The target is a plasmid stabilization protein from Gammaproteobacteria.

Target sequence: MANYLVQKAASFRLDEIYQYSLNQWGEKKAKVYISELFDTFSTIEKNKLLSRSIPSEFSVRGYYYQHKKHFVYWKYLKSGEIGIVTILHQRMHQLKHFKNLPVV

Starting minibinder sequence: MSEKEFEKAKKELLELIKNIKNEEDIAMVLAAFVKKKKVSKKDILRLIKEVSKERGLDEELVLFVFSILYQ

Predicted structure:
Amino acid sequence: MANYLVQKAASFRLDEIYQYSLNQWGEKKAKVYISELFDTFSTIEKNKLLSRSIPSEFSVRGYYYQHKKHFVYWKYLKSGEIGIVTILHQRMHQLKHFKNLPVV
Amino acid sequence: MSEKEFEKAKKELLELIKNIKNEEDIAMVLAAFVKKKKVSKKDILRLIKEVSKERGLDEELVLFVFSILYQ
Repeated sequence: MANYLVQKAASFRLDEIYQYSLNQWGEKKAKVYISELFDTFSTIEKNKLLSRSIPSEFSVRGYYYQHKKHFVYWKYLKSGEIGIVTILHQRMHQLKHFKNLPVV
Repeated sequence: MSEKEFEKAKKELLELIKNIKNEEDIAMVLAAFVKKKKVSKKDILRLIKEVSKERGLDEELVLFVFSILYQ
């Protein structure tokens, strides 16, 4: 019985991760990895102290937990349950289309 | 910044993201943009709010991902 909700953005990321894993390693390994991510959500919910807080000067209260190459980002919901907000790959290579802008 | 400077910056940002659909990628561009332009924290919050409204984005998600990336 899990007290977490997978938010819309995290659901899209799970689909992306599955499709990538399917294309790279086949259905068996892709299904196993997705199962591991769901196990990770349960681990986060049951052992919140294993997560780290996101430092933020913008009043955002969020947390993260790493599973292999992915970071699972989550927050507390108004209900007191946790929401799995998104899942990001550790390298975060989404900036290539604006290479001419300084990044950090 | 002045209201005129803010509107110019917002227009520039909207042009940079015009073909980007998801909040996570938009937050990445926004983080780089505000650092390059040295936008104040107050104006950053305003930019996030106004751009999210204009593009029909989930403002809370944009701010969440921005906060991860701004550091």

All structures and binding outcomes here are computed predictions, and none rests on a measurement.

## Round 1: N22K, M28F, L45K

Together, N22K, M28F and L45K are predicted to be neutral, so the starting design remains the incumbent. Lys22, in a binder loop, gains a salt bridge to target Glu16. In helix 2, Phe28 exchanges the methionine's contact with target Met92 for Phe98 and Pro102, while Lys45 in helix 3 still meets target Phe58. These changes may be individually small or may offset one another.

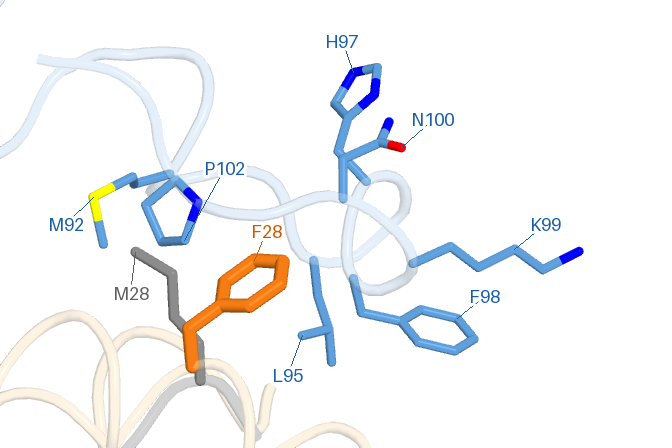
M28F near target Met92, Phe98 and Pro102, with the old side chain in gray, the new one in orange and target residues in blue. Here and below, any dashes link polar atoms that lie close in one sampled model; the description keeps to bonds found in a majority of the models.

## Round 2: K41E, L63E

K41E with L63E gives a large predicted loss, and the complex can no longer be modelled reliably. In the incumbent, Lys41 of helix 3 pairs with target Glu57 and lies against Phe58, while Leu63 of helix 4 covers target Val60. The pair probably turns an attraction into a repulsion and brings charge to a nonpolar patch.

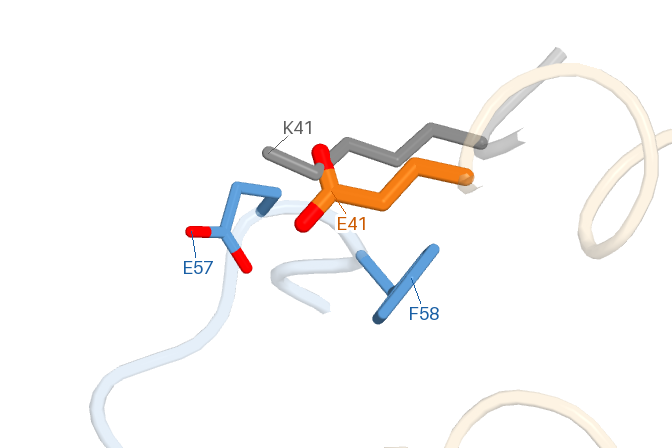
K41E beside target Glu57 and Phe58.

## Round 3: N22K, S67V

N22K and S67V are predicted to be beneficial, and both are carried forward. Lys22 again bridges to target Glu16. In helix 4, Ser67 contacts only target Val60, whereas valine reaches Phe58 as well. A nonpolar side chain plausibly suits this hydrophobic loop better than a hydroxyl, though the two contributions are not separated.

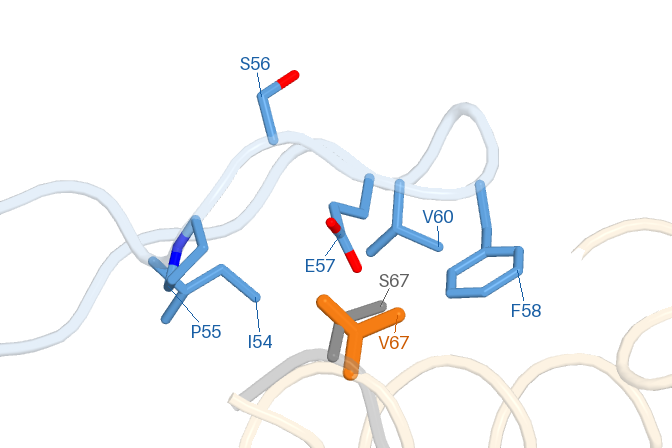
S67V with target Phe58 and Val60.

## Round 4: E24V, L45F

With E24V and L45F, predicted binding is weaker. Glu24 in helix 2 hydrogen-bonds to target Thr86 and rests on Leu88; the shorter, nonpolar valine cannot form that bond and only grazes the site. Phe45 keeps the leucine's contact with target Phe58 but finds no new partner to compensate.

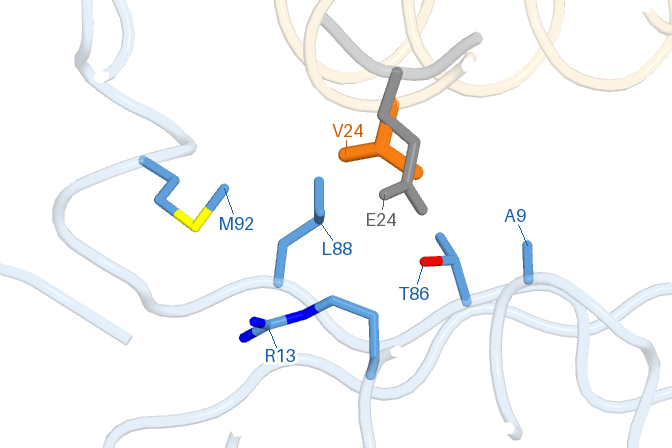
E24V near target Thr86, Leu88 and Met92.

## Round 5: L69G

L69G, in helix 4, is expected to enhance affinity and joins the incumbent. Leu69 only brushes target Met92 and Lys96, and glycine keeps a marginal contact with Lys96. The contacts do not explain the gain, particularly as glycine usually destabilizes a helix.

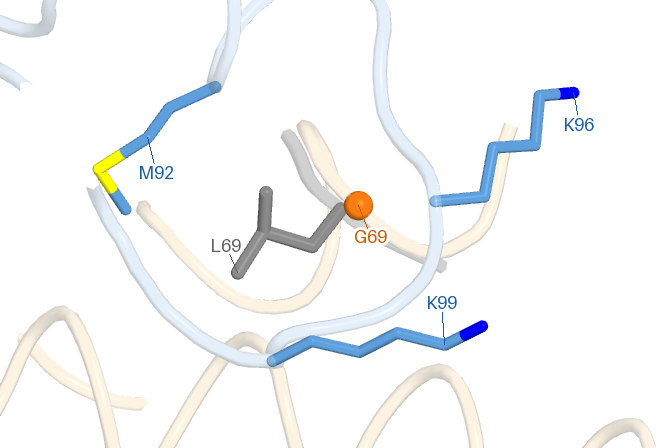
L69G near target Met92 and Lys96.

## Round 6: F33L

F33L, in helix 2, scores below the incumbent. Neither side chain makes a persistent contact with the target, so any effect is presumably indirect, perhaps through the binder's internal packing.

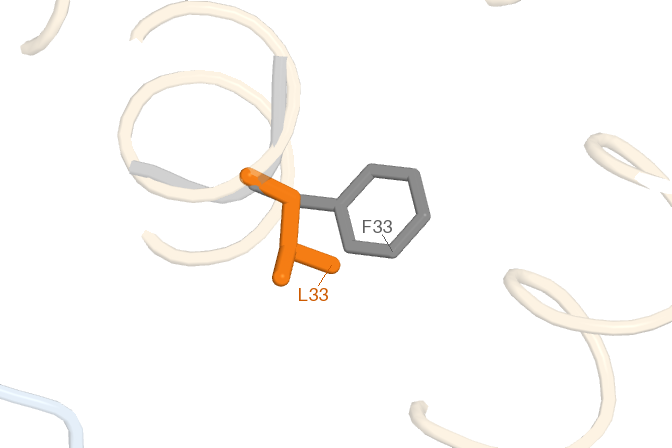
F33L, with no target residue close enough to be drawn.

## Round 7: E24Y, L45K

Combining E24Y with L45K is predicted to be strongly deleterious. Tyr24 lies against target Leu88 and Met92 but gives up the hydrogen bond to Thr86, and Lys45 only skims target Phe58 and Ser59. Binder Met28 also loses its contact with Met92. Weaker packing at both sites may outweigh what the tyrosine adds.

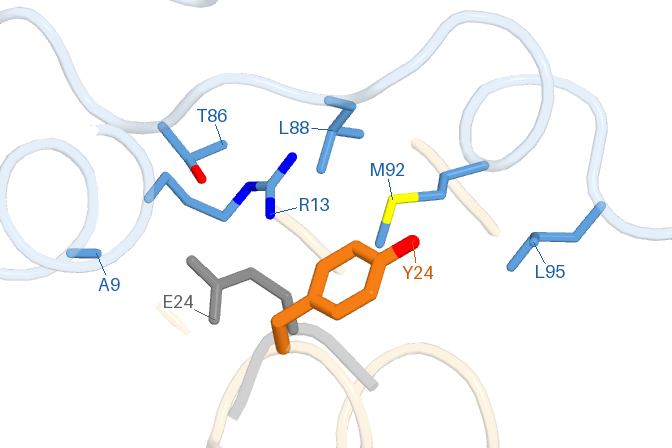
E24Y with target Thr86, Leu88 and Met92.

## Round 8: I20Y, D25A, V29P

I20Y, D25A and V29P together are expected to reduce affinity sharply. Loop residue Tyr20 gains a hydrogen bond to target Asn100. In helix 2, Ala25 largely lets go of target Phe98, which Pro29 now touches. Elsewhere, binder Met28 and Leu63 lose target Met92 and Phe58, respectively. Proline lacks the backbone amide hydrogen a helix needs, so distortion of helix 2 is one possible cause.

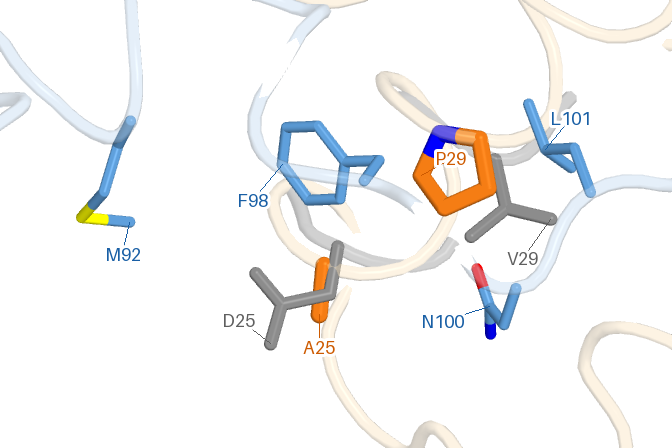
D25A and V29P near target Met92, Phe98 and Asn100.

## Round 9: K22Y, L45V

The K22Y and L45V pair scores below the incumbent. Tyr22 barely reaches target Arg13, and the lysine's salt bridge to Glu16 is gone. Val45 still contacts target Phe58. The bridge may be worth more than relief from the like charge of Arg13, although the smaller residue at 45 could also contribute.

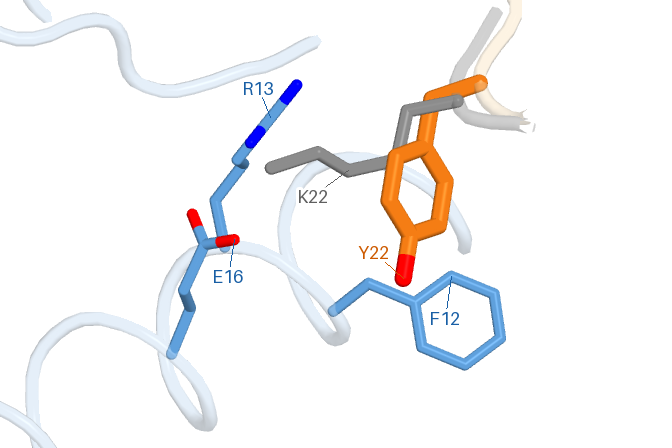
K22Y beside target Arg13 and Glu16.

## Round 10: L45V, F64A

For L45V with F64A, predicted binding is far weaker, and no dependable binding mode emerges. In the incumbent, Leu45 meets target Phe58, while Phe64 of helix 4 fills a pocket formed by target Ile54, Val60, Gly62, Tyr73 and Val85. Alanine would leave this pocket largely empty. Since L45V accompanies a milder loss in round 9, F64A is the likelier main cause.

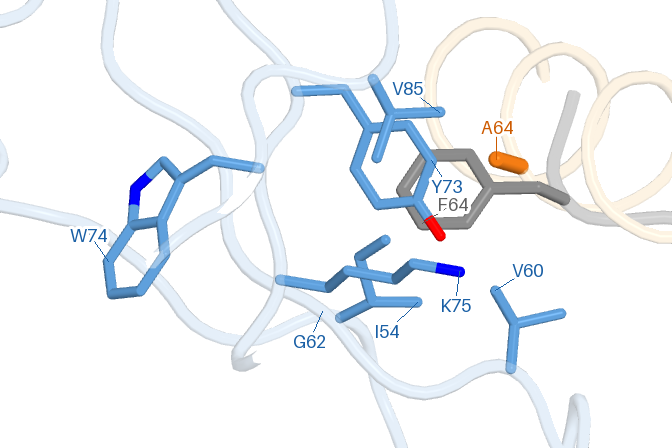
F64A among target Ile54, Val60, Gly62, Tyr73 and Val85.

## Round 11: I20M, F64T

I20M and F64T produce a large predicted loss. Loop position 20 stays clear of the target with either residue. Thr64 makes only glancing contact with target Ile54 and Val60, and new contacts from binder Lys41 to Glu57 and Val67 to Ser56 do not compensate. Threonine is probably too small and polar for the pocket.

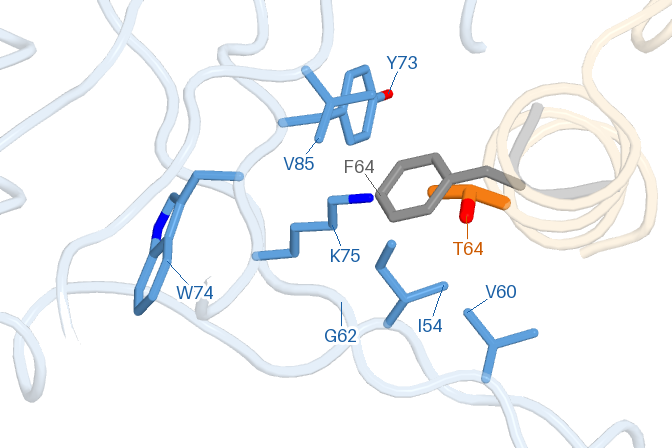
F64T with target Ile54, Val60, Tyr73 and Val85.

## Round 12: E24Y, M28F, L45K

E24Y, M28F and L45K together yield a predicted gain, and all three are retained. The binder settles into a different position. Tyr24 trades the bond to target Thr86 for one to Glu16 and lies against Arg13, Leu88 and Met92. Phe28 covers target Leu88, Met92 and His93, where methionine reached only Met92. Lys45 has little contact with target Phe58, but binder Lys41 regains its bridge to Glu57.

This design differs from that of round 7 only by M28F, which therefore turns a large predicted loss into a gain in this background. Since M28F is part of a neutral set in round 1, the two aromatic rings, one helical turn apart, probably depend on each other.

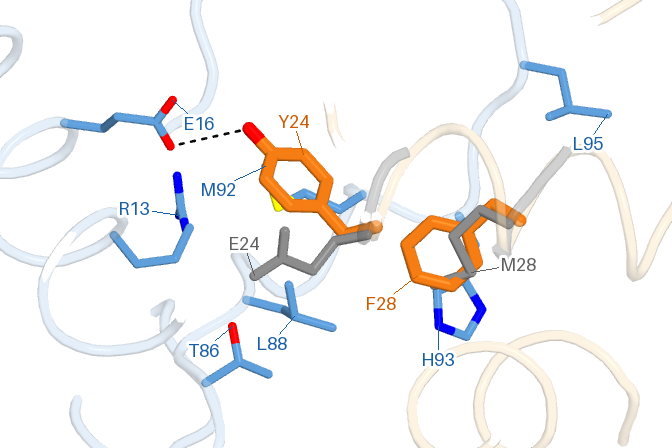
E24Y and M28F with target Arg13, Glu16, Leu88, Met92 and His93.

## Round 13: Y24I, V67F, Q71I

Y24I, V67F and Q71I are predicted to be strongly deleterious as a set. Of the tyrosine's target partners, Ile24 keeps only Leu88. Phe67 leaves target Glu57 and Val60 for Ile54, Pro55, Phe58 and Tyr64, while the C-terminal Ile71 moves from target Pro55 to Tyr64 and Phe71. The binder is displaced, with its Lys41 and Ile44 losing Phe58 and its Leu61 losing Ala9. The added bulk may gain local contacts at the expense of the wider fit.

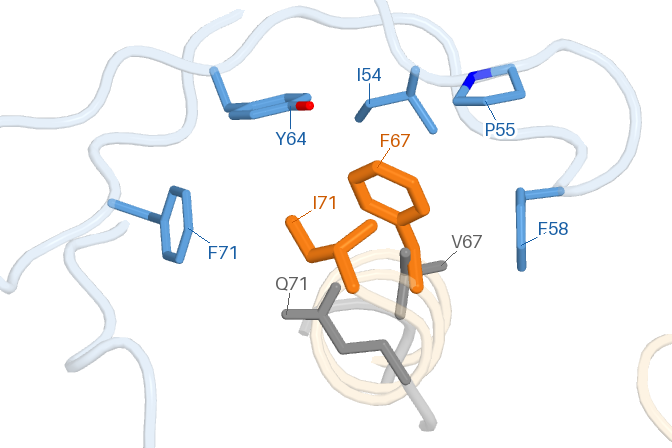
V67F and Q71I near target Ile54, Pro55, Phe58, Tyr64 and Phe71, with the old binder laid onto the new pose.

## Round 14: E23D, V39M

With E23D in helix 2 and V39M in a loop, predicted binding is stronger, and this design becomes the incumbent. Neither position engages the target before or after. Binder Ile20 gains a contact with target His97, which suggests an indirect adjustment that cannot be assigned to either substitution.

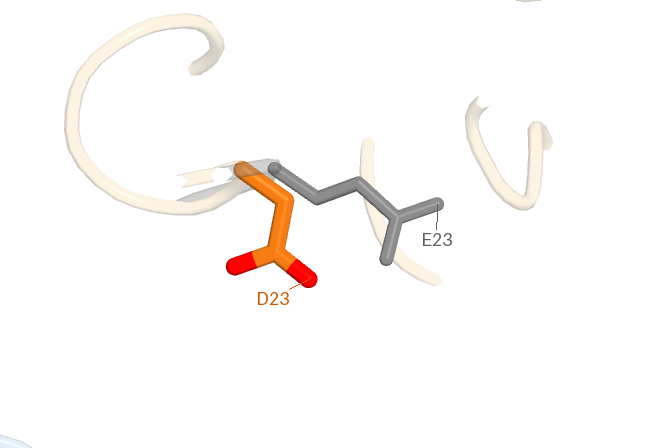
E23D, with no target residue near enough to be drawn.

## Round 15: K36Y, L61A, F64L

The combination of K36Y, L61A and F64L scores far below the incumbent. Position 36, in helix 2, remains away from the target. In helix 4, Ala61 loosens the leucine's hold on target Ala9, and Leu64 keeps Ile54, Tyr73 and Val85 but loses Val60 and Gly62. The bridge from binder Lys41 to target Glu57 also disappears. Hydrophobicity alone may be insufficient here without the volume to fill the site.

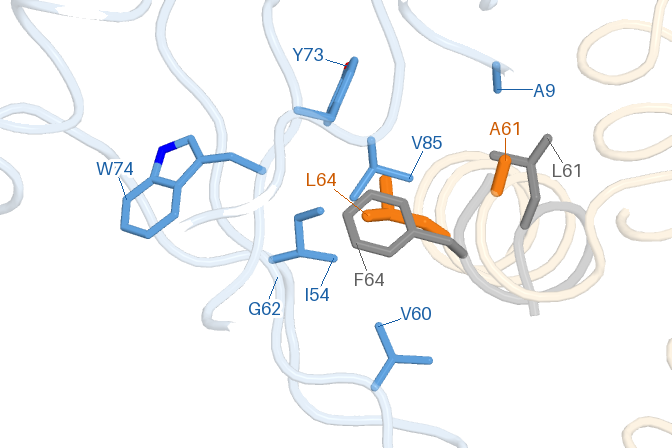
F64L and L61A with target Ala9, Ile54, Val60, Gly62, Tyr73 and Val85.

## Round 16: I20P

I20P alone is expected to reduce affinity greatly. Proline loses the isoleucine's contact with target His97, and binder Asp25 and Phe28 detach from His97 and His93, respectively. Its constrained backbone may reshape the loop that leads into helix 2.

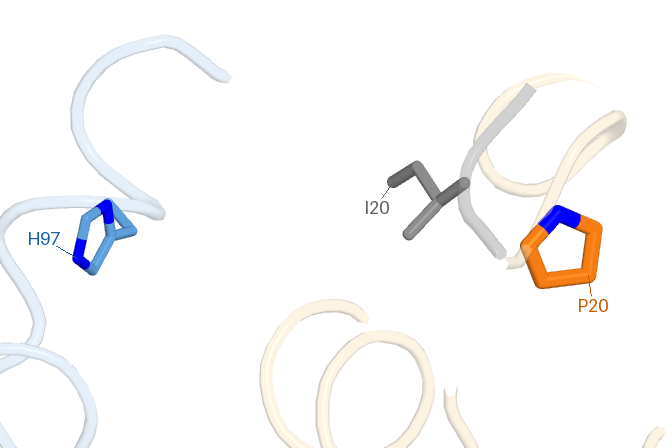
I20P near target His97.

## Round 17: F28R

F28R results in a large predicted loss. Arginine retains target Met92 but loses Leu88 and His93, and binder Ile20 and Asp25 both separate from His97. A flexible, charged side chain appears to be a poor replacement for a ring on this largely nonpolar surface.

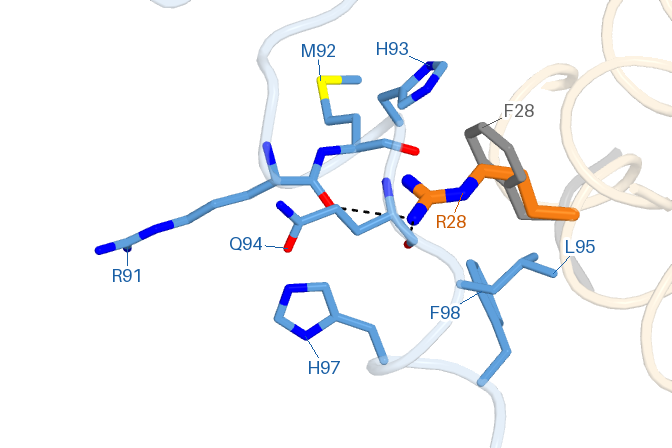
F28R with target Met92, His93 and His97.

## Overall design and interface preferences

The best design is that of round 14, which carries N22K, E23D, E24Y, M28F, V39M, L45K, S67V and L69G. It scores far above the starting design, and its interface is modelled with confidence.

Final sequence: MSEKEFEKAKKELLELIKNIKKDYDIAFVLAAFVKKKKMSKKDIKRLIKEVSKERGLDEELVLFVFVIGYQ

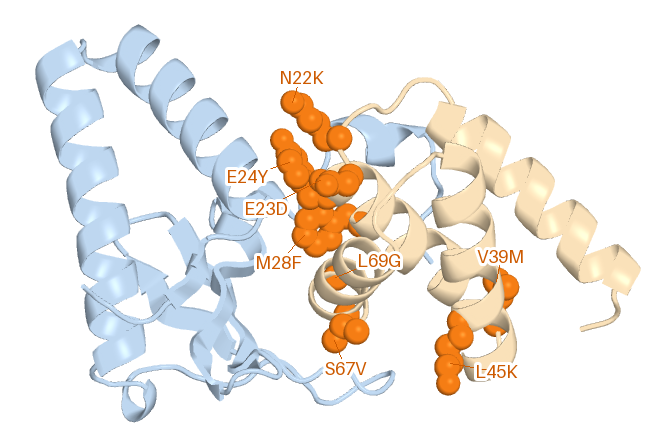
The final complex, with the target in pale blue, the binder in pale orange and side chains that differ from the start as orange spheres.

The predictions favor a large aromatic residue at binder position 64, in the pocket of target Ile54, Val60, Gly62, Tyr73 and Val85. Every design with a smaller residue there scores far lower, though each carries other substitutions. Binder Leu61 on target Ala9 and Ile68 on Tyr73 add nonpolar contacts nearby. Target Phe58 is surrounded by binder Ile44, Leu63, Phe66, Val67, Tyr70 and the lysines at 41 and 45, with a compact hydrophobic residue apparently suiting position 67.

On helix 2, the models favor Tyr24 and Phe28 together over target Leu88, Met92 and His93, with the tyrosine also hydrogen-bonding to Glu16. Binder Ile20 and Asp25 rest against target His97. Complementary charges complete the interface: binder Lys22 with target Glu16, Lys41 with Glu57, and Glu60 with Lys75.

The predictions disfavor shrinking Phe64, arginine at 28, proline at 20, leucine at 33, and the pair of glutamates at 41 and 63. New contacts that come at the cost of established ones tend to fare poorly, and substitutions are best judged in combination, since the same change can accompany a predicted loss in one background and a gain in another.